Side-chain swaps in a minibinder against spermidine acetyltransferase

The target, Streptomyces spermidine acetyltransferase (possibly one domain of it): MTATAVRCEPVTAATHDAVIGLKVLPEQKDFVASNKRSMKLARKRPEAEPLALFHGSELVGFALLIPLPDTPGAVLLERFMIDRRAQGRGLGRLGMRAVLERCRADGRTTVRLSVVPGNRVAIGLYRSLGFGETGEVEDGETVMELTWPDTDTDTDTGTGTGTGTAASPDR

The starting binder, 63 residues long: DEREYPRPQAIRMLRRETGLDREDFMAVFSGFGNLERIPESLADVIFDELMPVARRKAAEAAA

Folding the sequences together gives this model.
């Protein structure tokens, strides 16, 4: 079977060590916390959701979602990385798509992220996925959001006019 | 090798991880000095000091 999509799954005991072994490119190292640190955070904040990203049978990346306590239905995409050996293959876009599909399937209405303003590659990627800038700046990063109208609870026609800010880039 | 974060990024990261507003965050963070770069091991220590505050604030908001 030829894999054309990325899927995301909760990190399990079976995938934990492989996830911790994923590495970003050296120039990305200071932009993203290590997966080891992220898994420690998830043990201390059980509402945080660590996700493994697969392309076919290949583990290619990791994401971390943190619910926003003051905004029901909203989640922060705090971490997103593609393994350095898997970069340059378009997997960043596919991985982001998989994460967003999971968020929507879980009933989330908003995904938020932040991005360094000069990271034009990441901003471009996030805009192409439907994120928009909120106009907010948090601690020097631009906030971007993607919002889905919830037709089950609100009578909206469902048009995607997103706002937000990026996390880690991938080409 | 061990990651190091520029101070602004460490602040952003730790605030997002704990959910603390800037005032509550800086009340703890300022006690760790004015390092320009924060090693990941130090970020872990700071996170551990922030989480009791974050939990208390969450409990107060729920009451």
């Amino acid at each position: 079977m030829t894999a054309t999509a990325v899927r995301c799954e909760p990190v399990t005991a079976a995938t934990h060590d492989a996830v911790i072994g994923l590495k970003v490119l050296p120039e990305q190292k200071d932009f993203v916390a290590s997966n080891k640190r992220s898994m420690k955070l998830a043990r201390k904040r059980p509402e945080a959701e660590p996700l493994a990203l697969f392309h076919g049978s290949e583990l290619v990346g990791f994401a971390l979602l943190i619910p926003l306590p003051d905004t029901p239905g909203a989640v922060l995409l705090e971490r997103f990385m593609i393994d350095r050996r898997a970069q340059g293959r378009g997997l960043g876009r596919l991985g982001m798509r998989a994460v967003l599909e999971r968020c929507r399937a879980d009933g989330r209405t908003t995904v938020r992220l932040s991005v360094v303003p000069g990271n034009r590659v990441a901003i471009g990627l996030y805009r192409s996925l439907g994120f928009g800038e909120t106009g907010e700046v948090e601690d020097g990063e631009t906030v971007m959001e993607l919002t889905w109208p919830d037709t089950d609870t609100d009578t909206d026609t469902g048009t995607g006019t997103g706002t937000g800010t990026a996390a880690s880039p991938d080409r | 090798d061990e990651r190091e974060y520029p101070r602004p990024q460490a602040i952003r990261m730790l605030r997002r991880e704990t959910g603390l507003d800037r005032e509550d965050f800086m009340a703890v963070f300022s006690g760790f000095g004015n390092l320009e770069r924060i090693p990941e091991s130090l970020a872990d220590v700071i996170f551990d000091e922030l989480m009791p505050v974050a939990r208390r604030k969450a409990a107060e908001a729920a009451a």

The target's site includes a mostly loop stretch from Lys29 to Ser34, a basic helix bearing Arg37, Lys40, Lys44 and Arg45, and an acidic region formed by Glu78, Asp139 and Glu141. All structures and binding changes here are computational predictions, not observations. Each trial makes swaps in the working design, the best binder so far.

Q: Binder Glu23, Ser30 and Pro39 make no lasting target contact. Does the E23R, S30G, P39S variant hold on to the target more tightly?

A: Seemingly not; its predicted grip loosens, and the swaps are dropped. No reliable binding arrangement emerges. Contacts do not explain this, though putting glycine in a helix and removing a proline may loosen the fold.

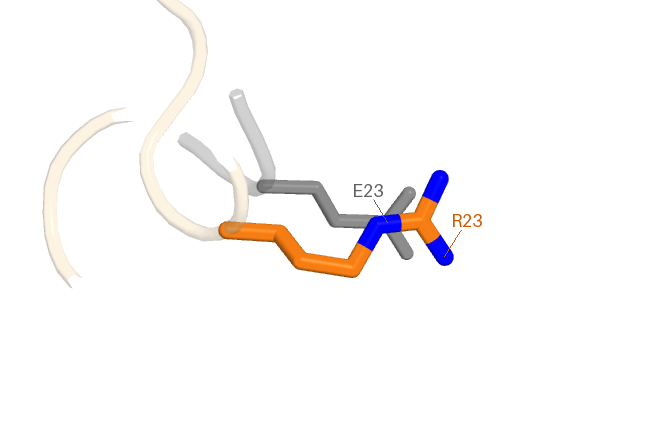
E23R, with the old side chain gray and the new one orange; target residues, blue in other close-ups, are too distant to appear. Each close-up shows one of several predicted models, with close polar atoms joined by dashes; only those that persist from model to model count as bonds in the text.

Q: Binder Arg3 hydrogen-bonds to the backbone of target Val32 and Ala33, Arg16 forms salt bridges with target Glu78 and Glu141, and Arg55 bonds to the backbone of target Lys44. Are R3M, R16G and R55L together harmful or helpful to the complex?

A: Very harmful, by prediction. The binder cannot be placed with confidence, perhaps because none of the new side chains offers arginine's charge or hydrogen bonds.

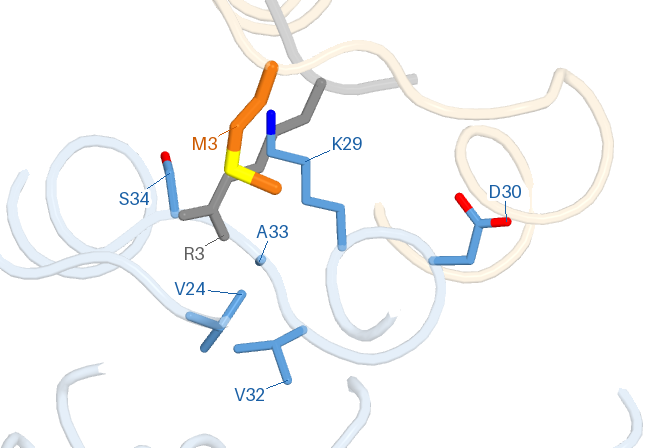
R3M near target Lys29, Val32, Ala33 and Ser34.

Q: The backbone of binder Glu4 bonds to target Asp30, while Glu17, in the first helix, pairs with target Arg37 and Arg79. How would E4D and E17V change the interaction?

A: They are predicted to weaken it greatly, leaving the docking uncertain. Valine is the likelier cause, since it cannot balance the target's arginines, whereas aspartate keeps position 4 acidic.

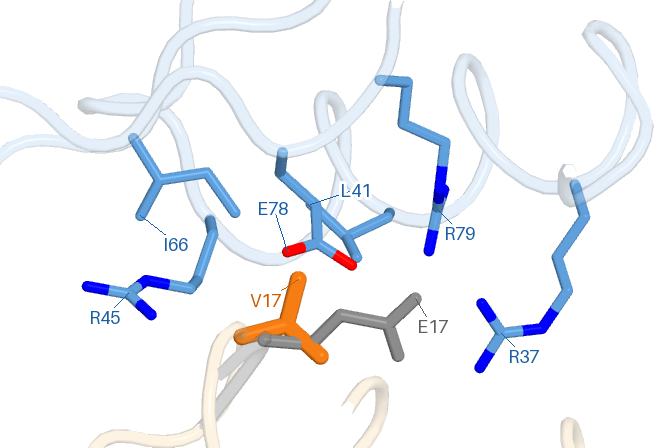
E17V, overlaid on the earlier pose, near target Arg37, Leu41 and Arg79.

Q: Binder Arg3 lies along the target's loop, the binder's Arg37 pairs with target Asp30, and its Glu40 hydrogen-bonds to target Ser34. Would R3H, R37K and E40Q be a step backward?

A: Yes, modelled binding worsens sharply, with no dependable structure for the complex. Even conservative swaps may lack the reach or charge this loop needs.

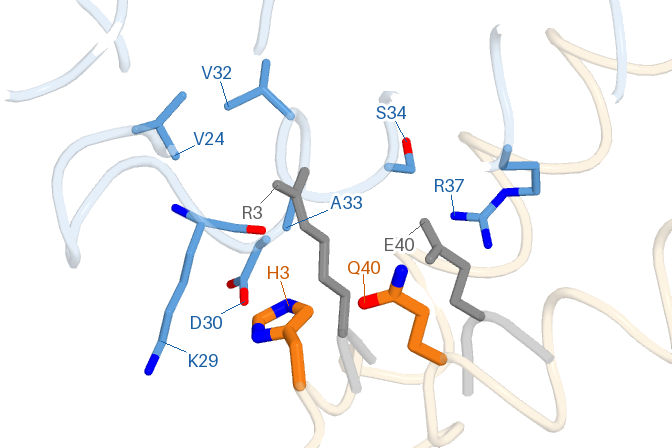
R3H and E40Q near target Ala33, Ser34 and Arg37.

Q: Binder Pro6 grazes target Asp30, and Asp48, in the third helix, forms a salt bridge with target Lys44. Would you expect P6E and D48Y to destabilise the complex?

A: Yes, severe destabilisation is predicted, and the new contacts are uncertain. Glutamate may repel target Asp30, while tyrosine removes a charge suited to the basic helix.

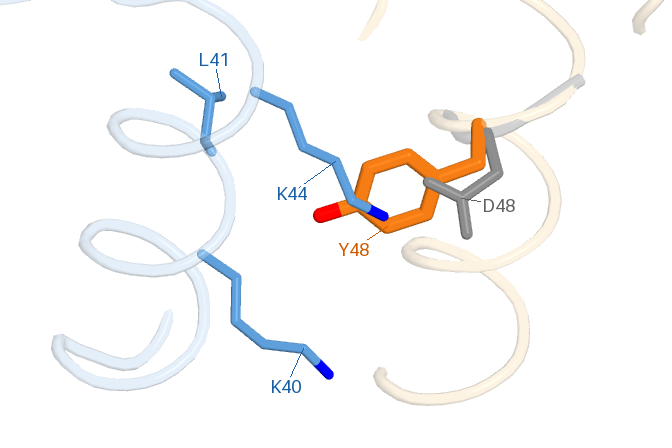
D48Y, overlaid on the earlier pose, near target Lys40, Leu41 and Lys44.

Q: In the binder's opening loop, Asp1 pairs with target Lys29, and Arg3 rests against the same lysine. Might D1N with R3F make this a weaker binder?

A: Yes, a far weaker one in the prediction, without a settled position. The likely costs are the salt bridge and arginine's bonds to the target backbone, which a phenyl ring cannot make.

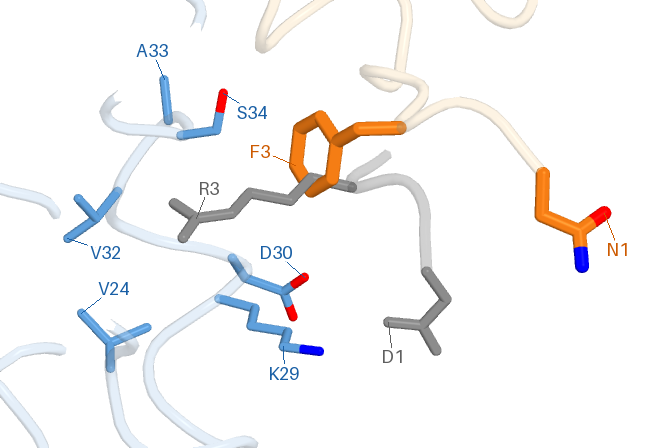
R3F and D1N near target Lys29, Val32 and Ala33.

Q: Binder Arg3 bonds to the target's loop, Tyr5 lies against target Asp30 and Ala33, and Arg15 pairs with target Asp139. Does the R3Y, Y5W, R15H variant hold on more tightly?

A: Seemingly not; its computed grip loosens drastically, and its placement is unclear. The new rings may fit the loop poorly, and mostly neutral histidine is a poor salt-bridge partner.

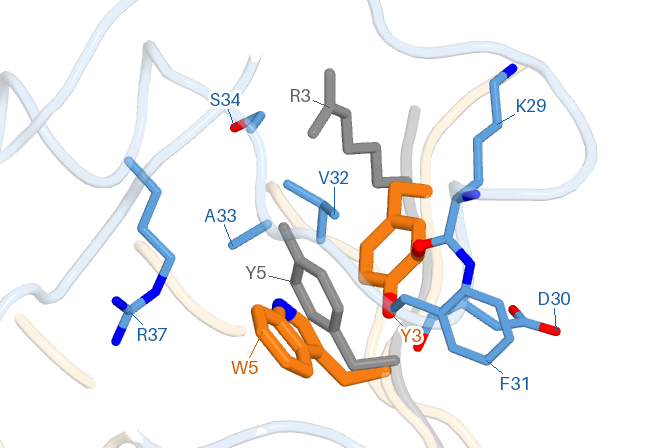
R3Y and Y5W near target Lys29, Asp30 and Ala33.

Q: Binder Glu4 bonds through its backbone to target Asp30. Gln9, in the first helix, touches target Phe31 and hydrogen-bonds to its backbone. Are E4Y and Q9H harmful or helpful?

A: Helpful, by prediction, and both enter the working design. Tyr4 and His9 keep the old contacts, so these do not explain the gain. Histidine's ring may suit target Phe31, but neither swap is tested alone.

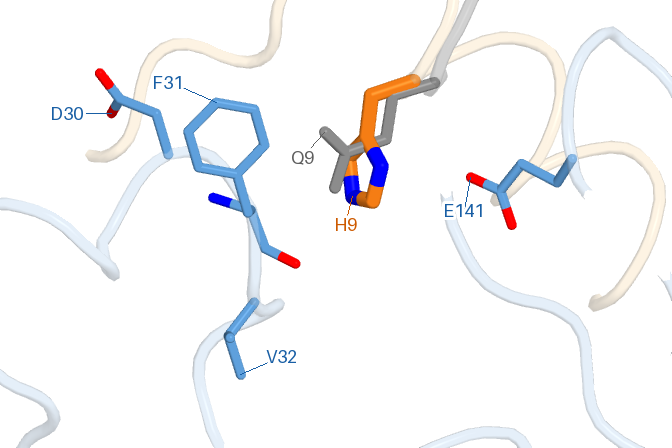
Q9H near target Phe31 and Glu141.

Q: In the binder's first strand, Tyr4 holds the backbone bond to target Asp30, and Pro6 now nestles against target Phe31. How would Y4E and P6G change the interaction?

A: They are expected to weaken it, and are discarded. Glu4 keeps the bond, but Gly6 has no lasting target contact. Losing proline's packing and rigidity is a plausible cause, though losing tyrosine may contribute.

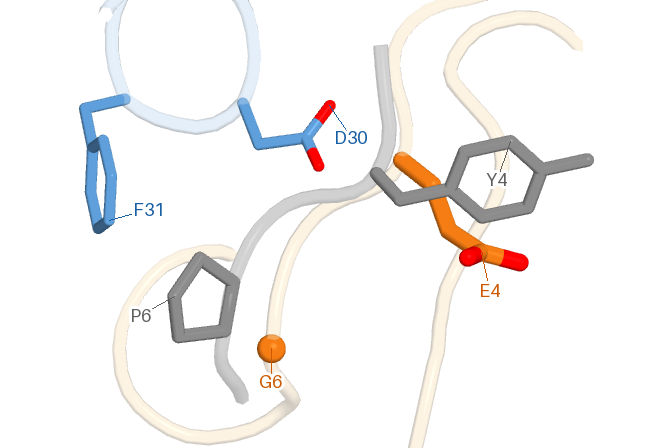
Y4E and P6G near target Asp30 and Phe31.

Q: Binder Tyr4 bonds to target Asp30, and Arg12, in the first helix, leans on target Asp139 and Glu141. Would Y4Q and R12A be a step backward?

A: No, a predicted step forward, and both are kept. Gln4 only brushes target Asp30, while Ala12 still touches both acids. Binder His9 gains a hydrogen bond to target Glu141, and Arg16 trades its bond to target Ser114 for packing. The small alanine may let its neighbours settle better.

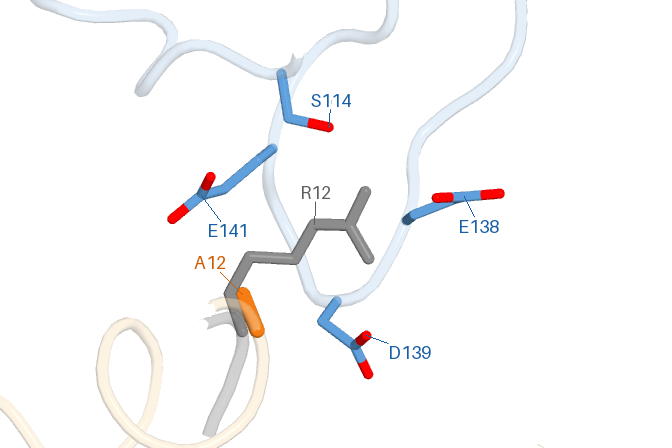
R12A near target Ser114, Asp139 and Glu141.

Q: Binder Gln4 skims target Asp30, while Asp21, in a loop, and Leu42, in the third helix, have no regular target partner. Would you expect Q4Y, D21S and L42E to destabilise the complex?

A: No, the modelled complex is stabilised, and all three join the working design. Tyr4 restores the backbone bond to target Asp30, although Ala12 loses touch with target Asp139. That bond may help, but the other swaps could act through the fold or overall charge.

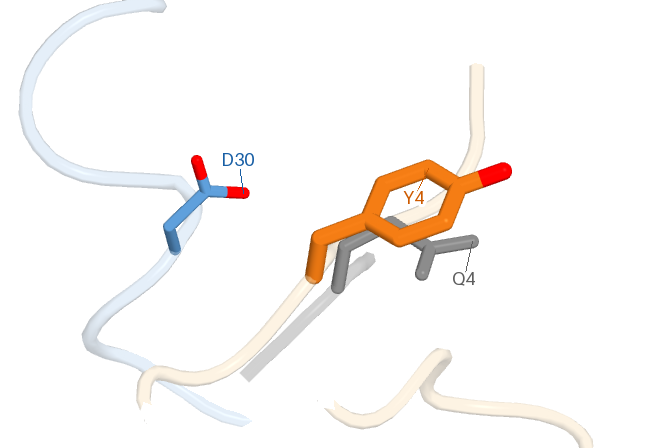
Q4Y beside target Asp30.

Q: Binder Asp1 and Arg15 form salt bridges with target Lys29 and Asp139, respectively. Can you tell whether D1M with R15P makes this a weaker binder?

A: Yes, it is predicted to be much weaker, with no trustworthy docking. Both charges disappear, and proline probably distorts the first helix.

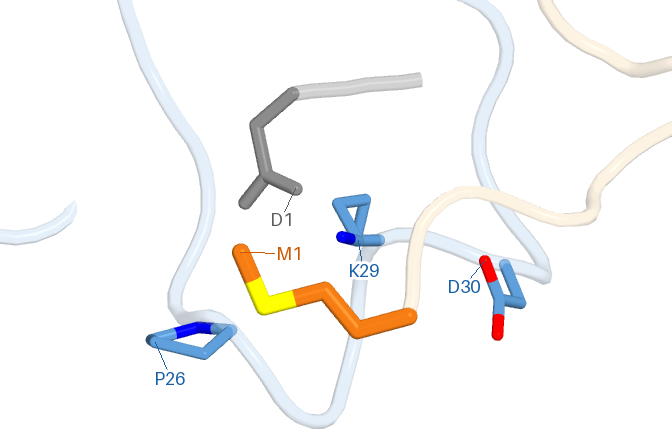
D1M, overlaid on the earlier pose, near target Lys29 and Asp30.

Q: Binder Arg22, in the second helix, now pairs with target Asp139, and Glu40 bonds to the side chain and backbone of target Ser34. Does the R22Y, E40V variant hold on more tightly?

A: Seemingly not; its predicted grip is far looser and its position doubtful. Tyrosine cannot form the salt bridge, nor valine's side chain the hydrogen bonds, and either loss could be responsible.

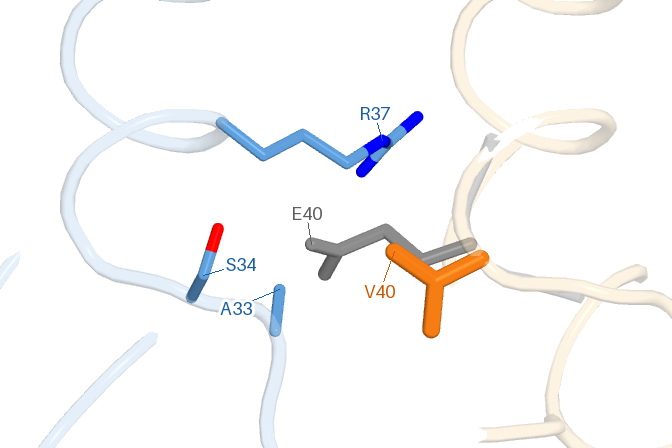
E40V, overlaid on the earlier pose, near target Ala33, Ser34 and Arg37.

Q: Binder Pro6 touches target Phe31, Glu17 pairs with target Arg37 and Arg79, and Met51 lies against target Lys44 and Arg45. Are P6L, E17K and M51Q harmful or helpful?

A: Very harmful to computed binding, and no convincing complex results. Lysine facing the target's arginines suggests repulsion, though the other swaps may also cost packing.

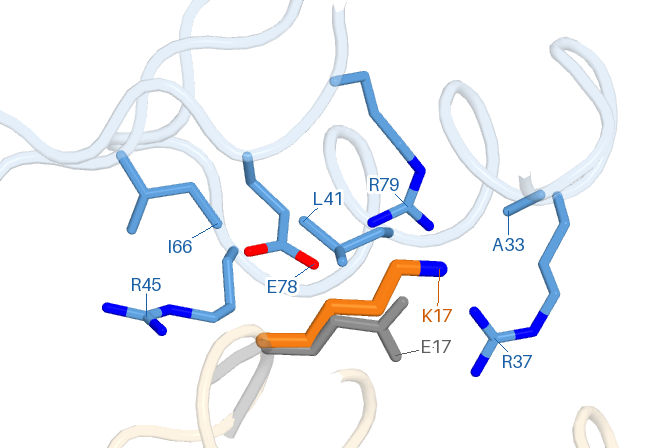
E17K, overlaid on the earlier pose, near target Arg37, Glu78 and Arg79.

Q: Binder Pro6 still meets target Phe31, and Met51, in the third helix, meets target Lys44 and Arg45. How would P6M and M51Y change the interaction?

A: They would greatly weaken it, the prediction says. Tyr51 keeps both partners, but Met6 loses target Phe31, and binder Arg37 loses its salt bridge to target Asp30. Binder Ala12 and Asp48 regain contact with target Asp139 and Lys44, respectively, which apparently cannot offset the losses along the loop.

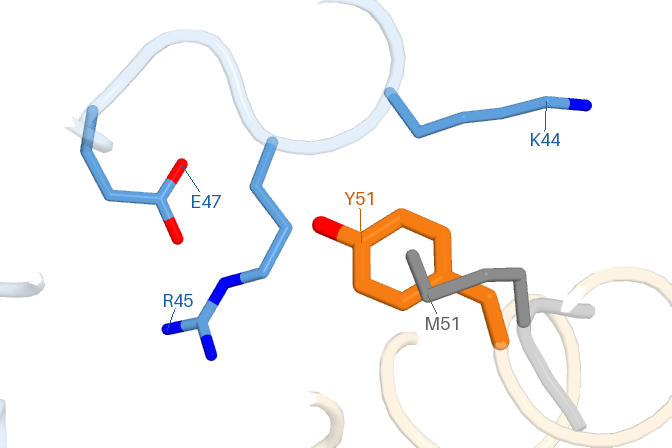
M51Y near target Lys44, Arg45 and Glu47.

Q: Binder Ile11 just reaches target Asp139, Ala12 touches target Glu141, and Phe47 rests on target Leu41 and Lys44. Would I11H, A12N and F47K be a step backward?

A: Yes, predicted binding worsens greatly, and the interface is unresolved. Lysine probably sacrifices hydrophobic packing while bringing positive charge to a basic helix, though the other swaps may share the blame.

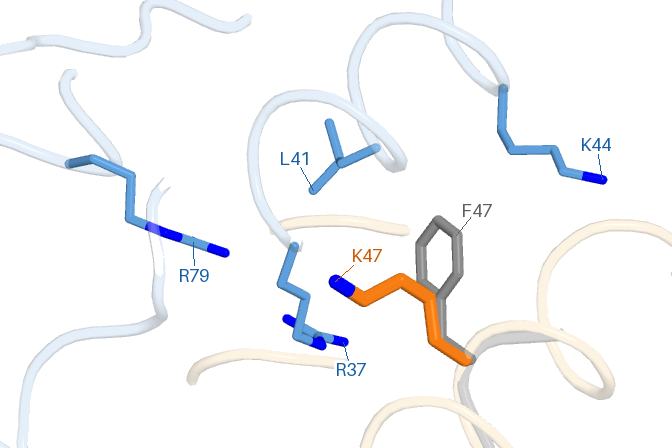
F47K, overlaid on the earlier pose, near target Leu41 and Lys44.

Q: Binder Arg16 lies against target Leu76 and Ser114 and pairs with target Glu78 and Glu141, while Phe47 covers target Leu41. Would you expect R16L and F47L to destabilise the complex?

A: Yes, the modelled complex is strongly destabilised, with no clear geometry. Leucine cannot pair with acids at position 16, and may cover too little surface at 47.

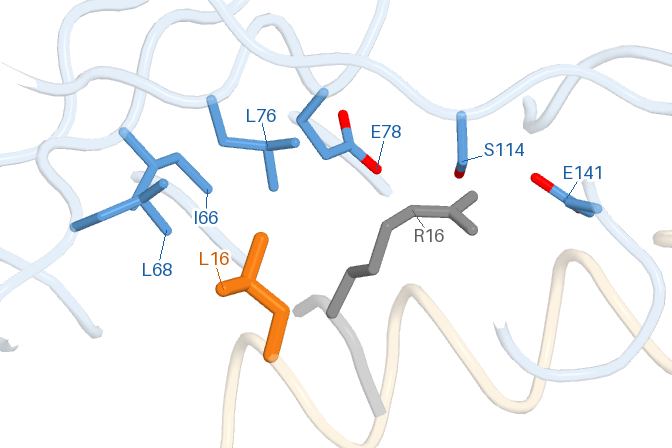
R16L near target Leu76, Glu78, Ser114 and Glu141.

The best design overall carries E4Y, Q9H, R12A, D21S and L42E. It is predicted to bind far better than the start, and its interface is modelled with confidence.

Its sequence: DERYYPRPHAIAMLRRETGLSREDFMAVFSGFGNLERIPESEADVIFDELMPVARRKAAEAAA

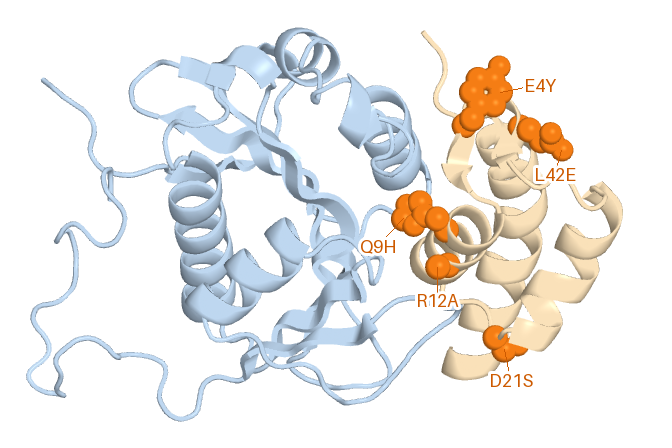
The final complex, with the target pale blue, the binder pale orange and side chains that differ from the start as orange spheres.

The predictions favor a binder that matches each part of the site, although swaps come in groups, so individual roles are inferred. Along the target's loop, they favor charged or hydrogen-bonding side chains at binder Asp1, Arg3, Arg37 and Glu40, a backbone bond from Tyr4, and ring packing from Tyr5, Pro6 and His9. Facing the acidic region, they favor binder arginines at 15, 16 and 22, while a small alanine serves at 12. Facing the basic helix, they favor binder acids at 17, 44 and 48, with hydrophobic Phe47 and Met51 alongside. They argue against neutralising or reversing these paired charges, replacing Arg3, Pro6 or Phe47, and putting glycine or proline into the helices.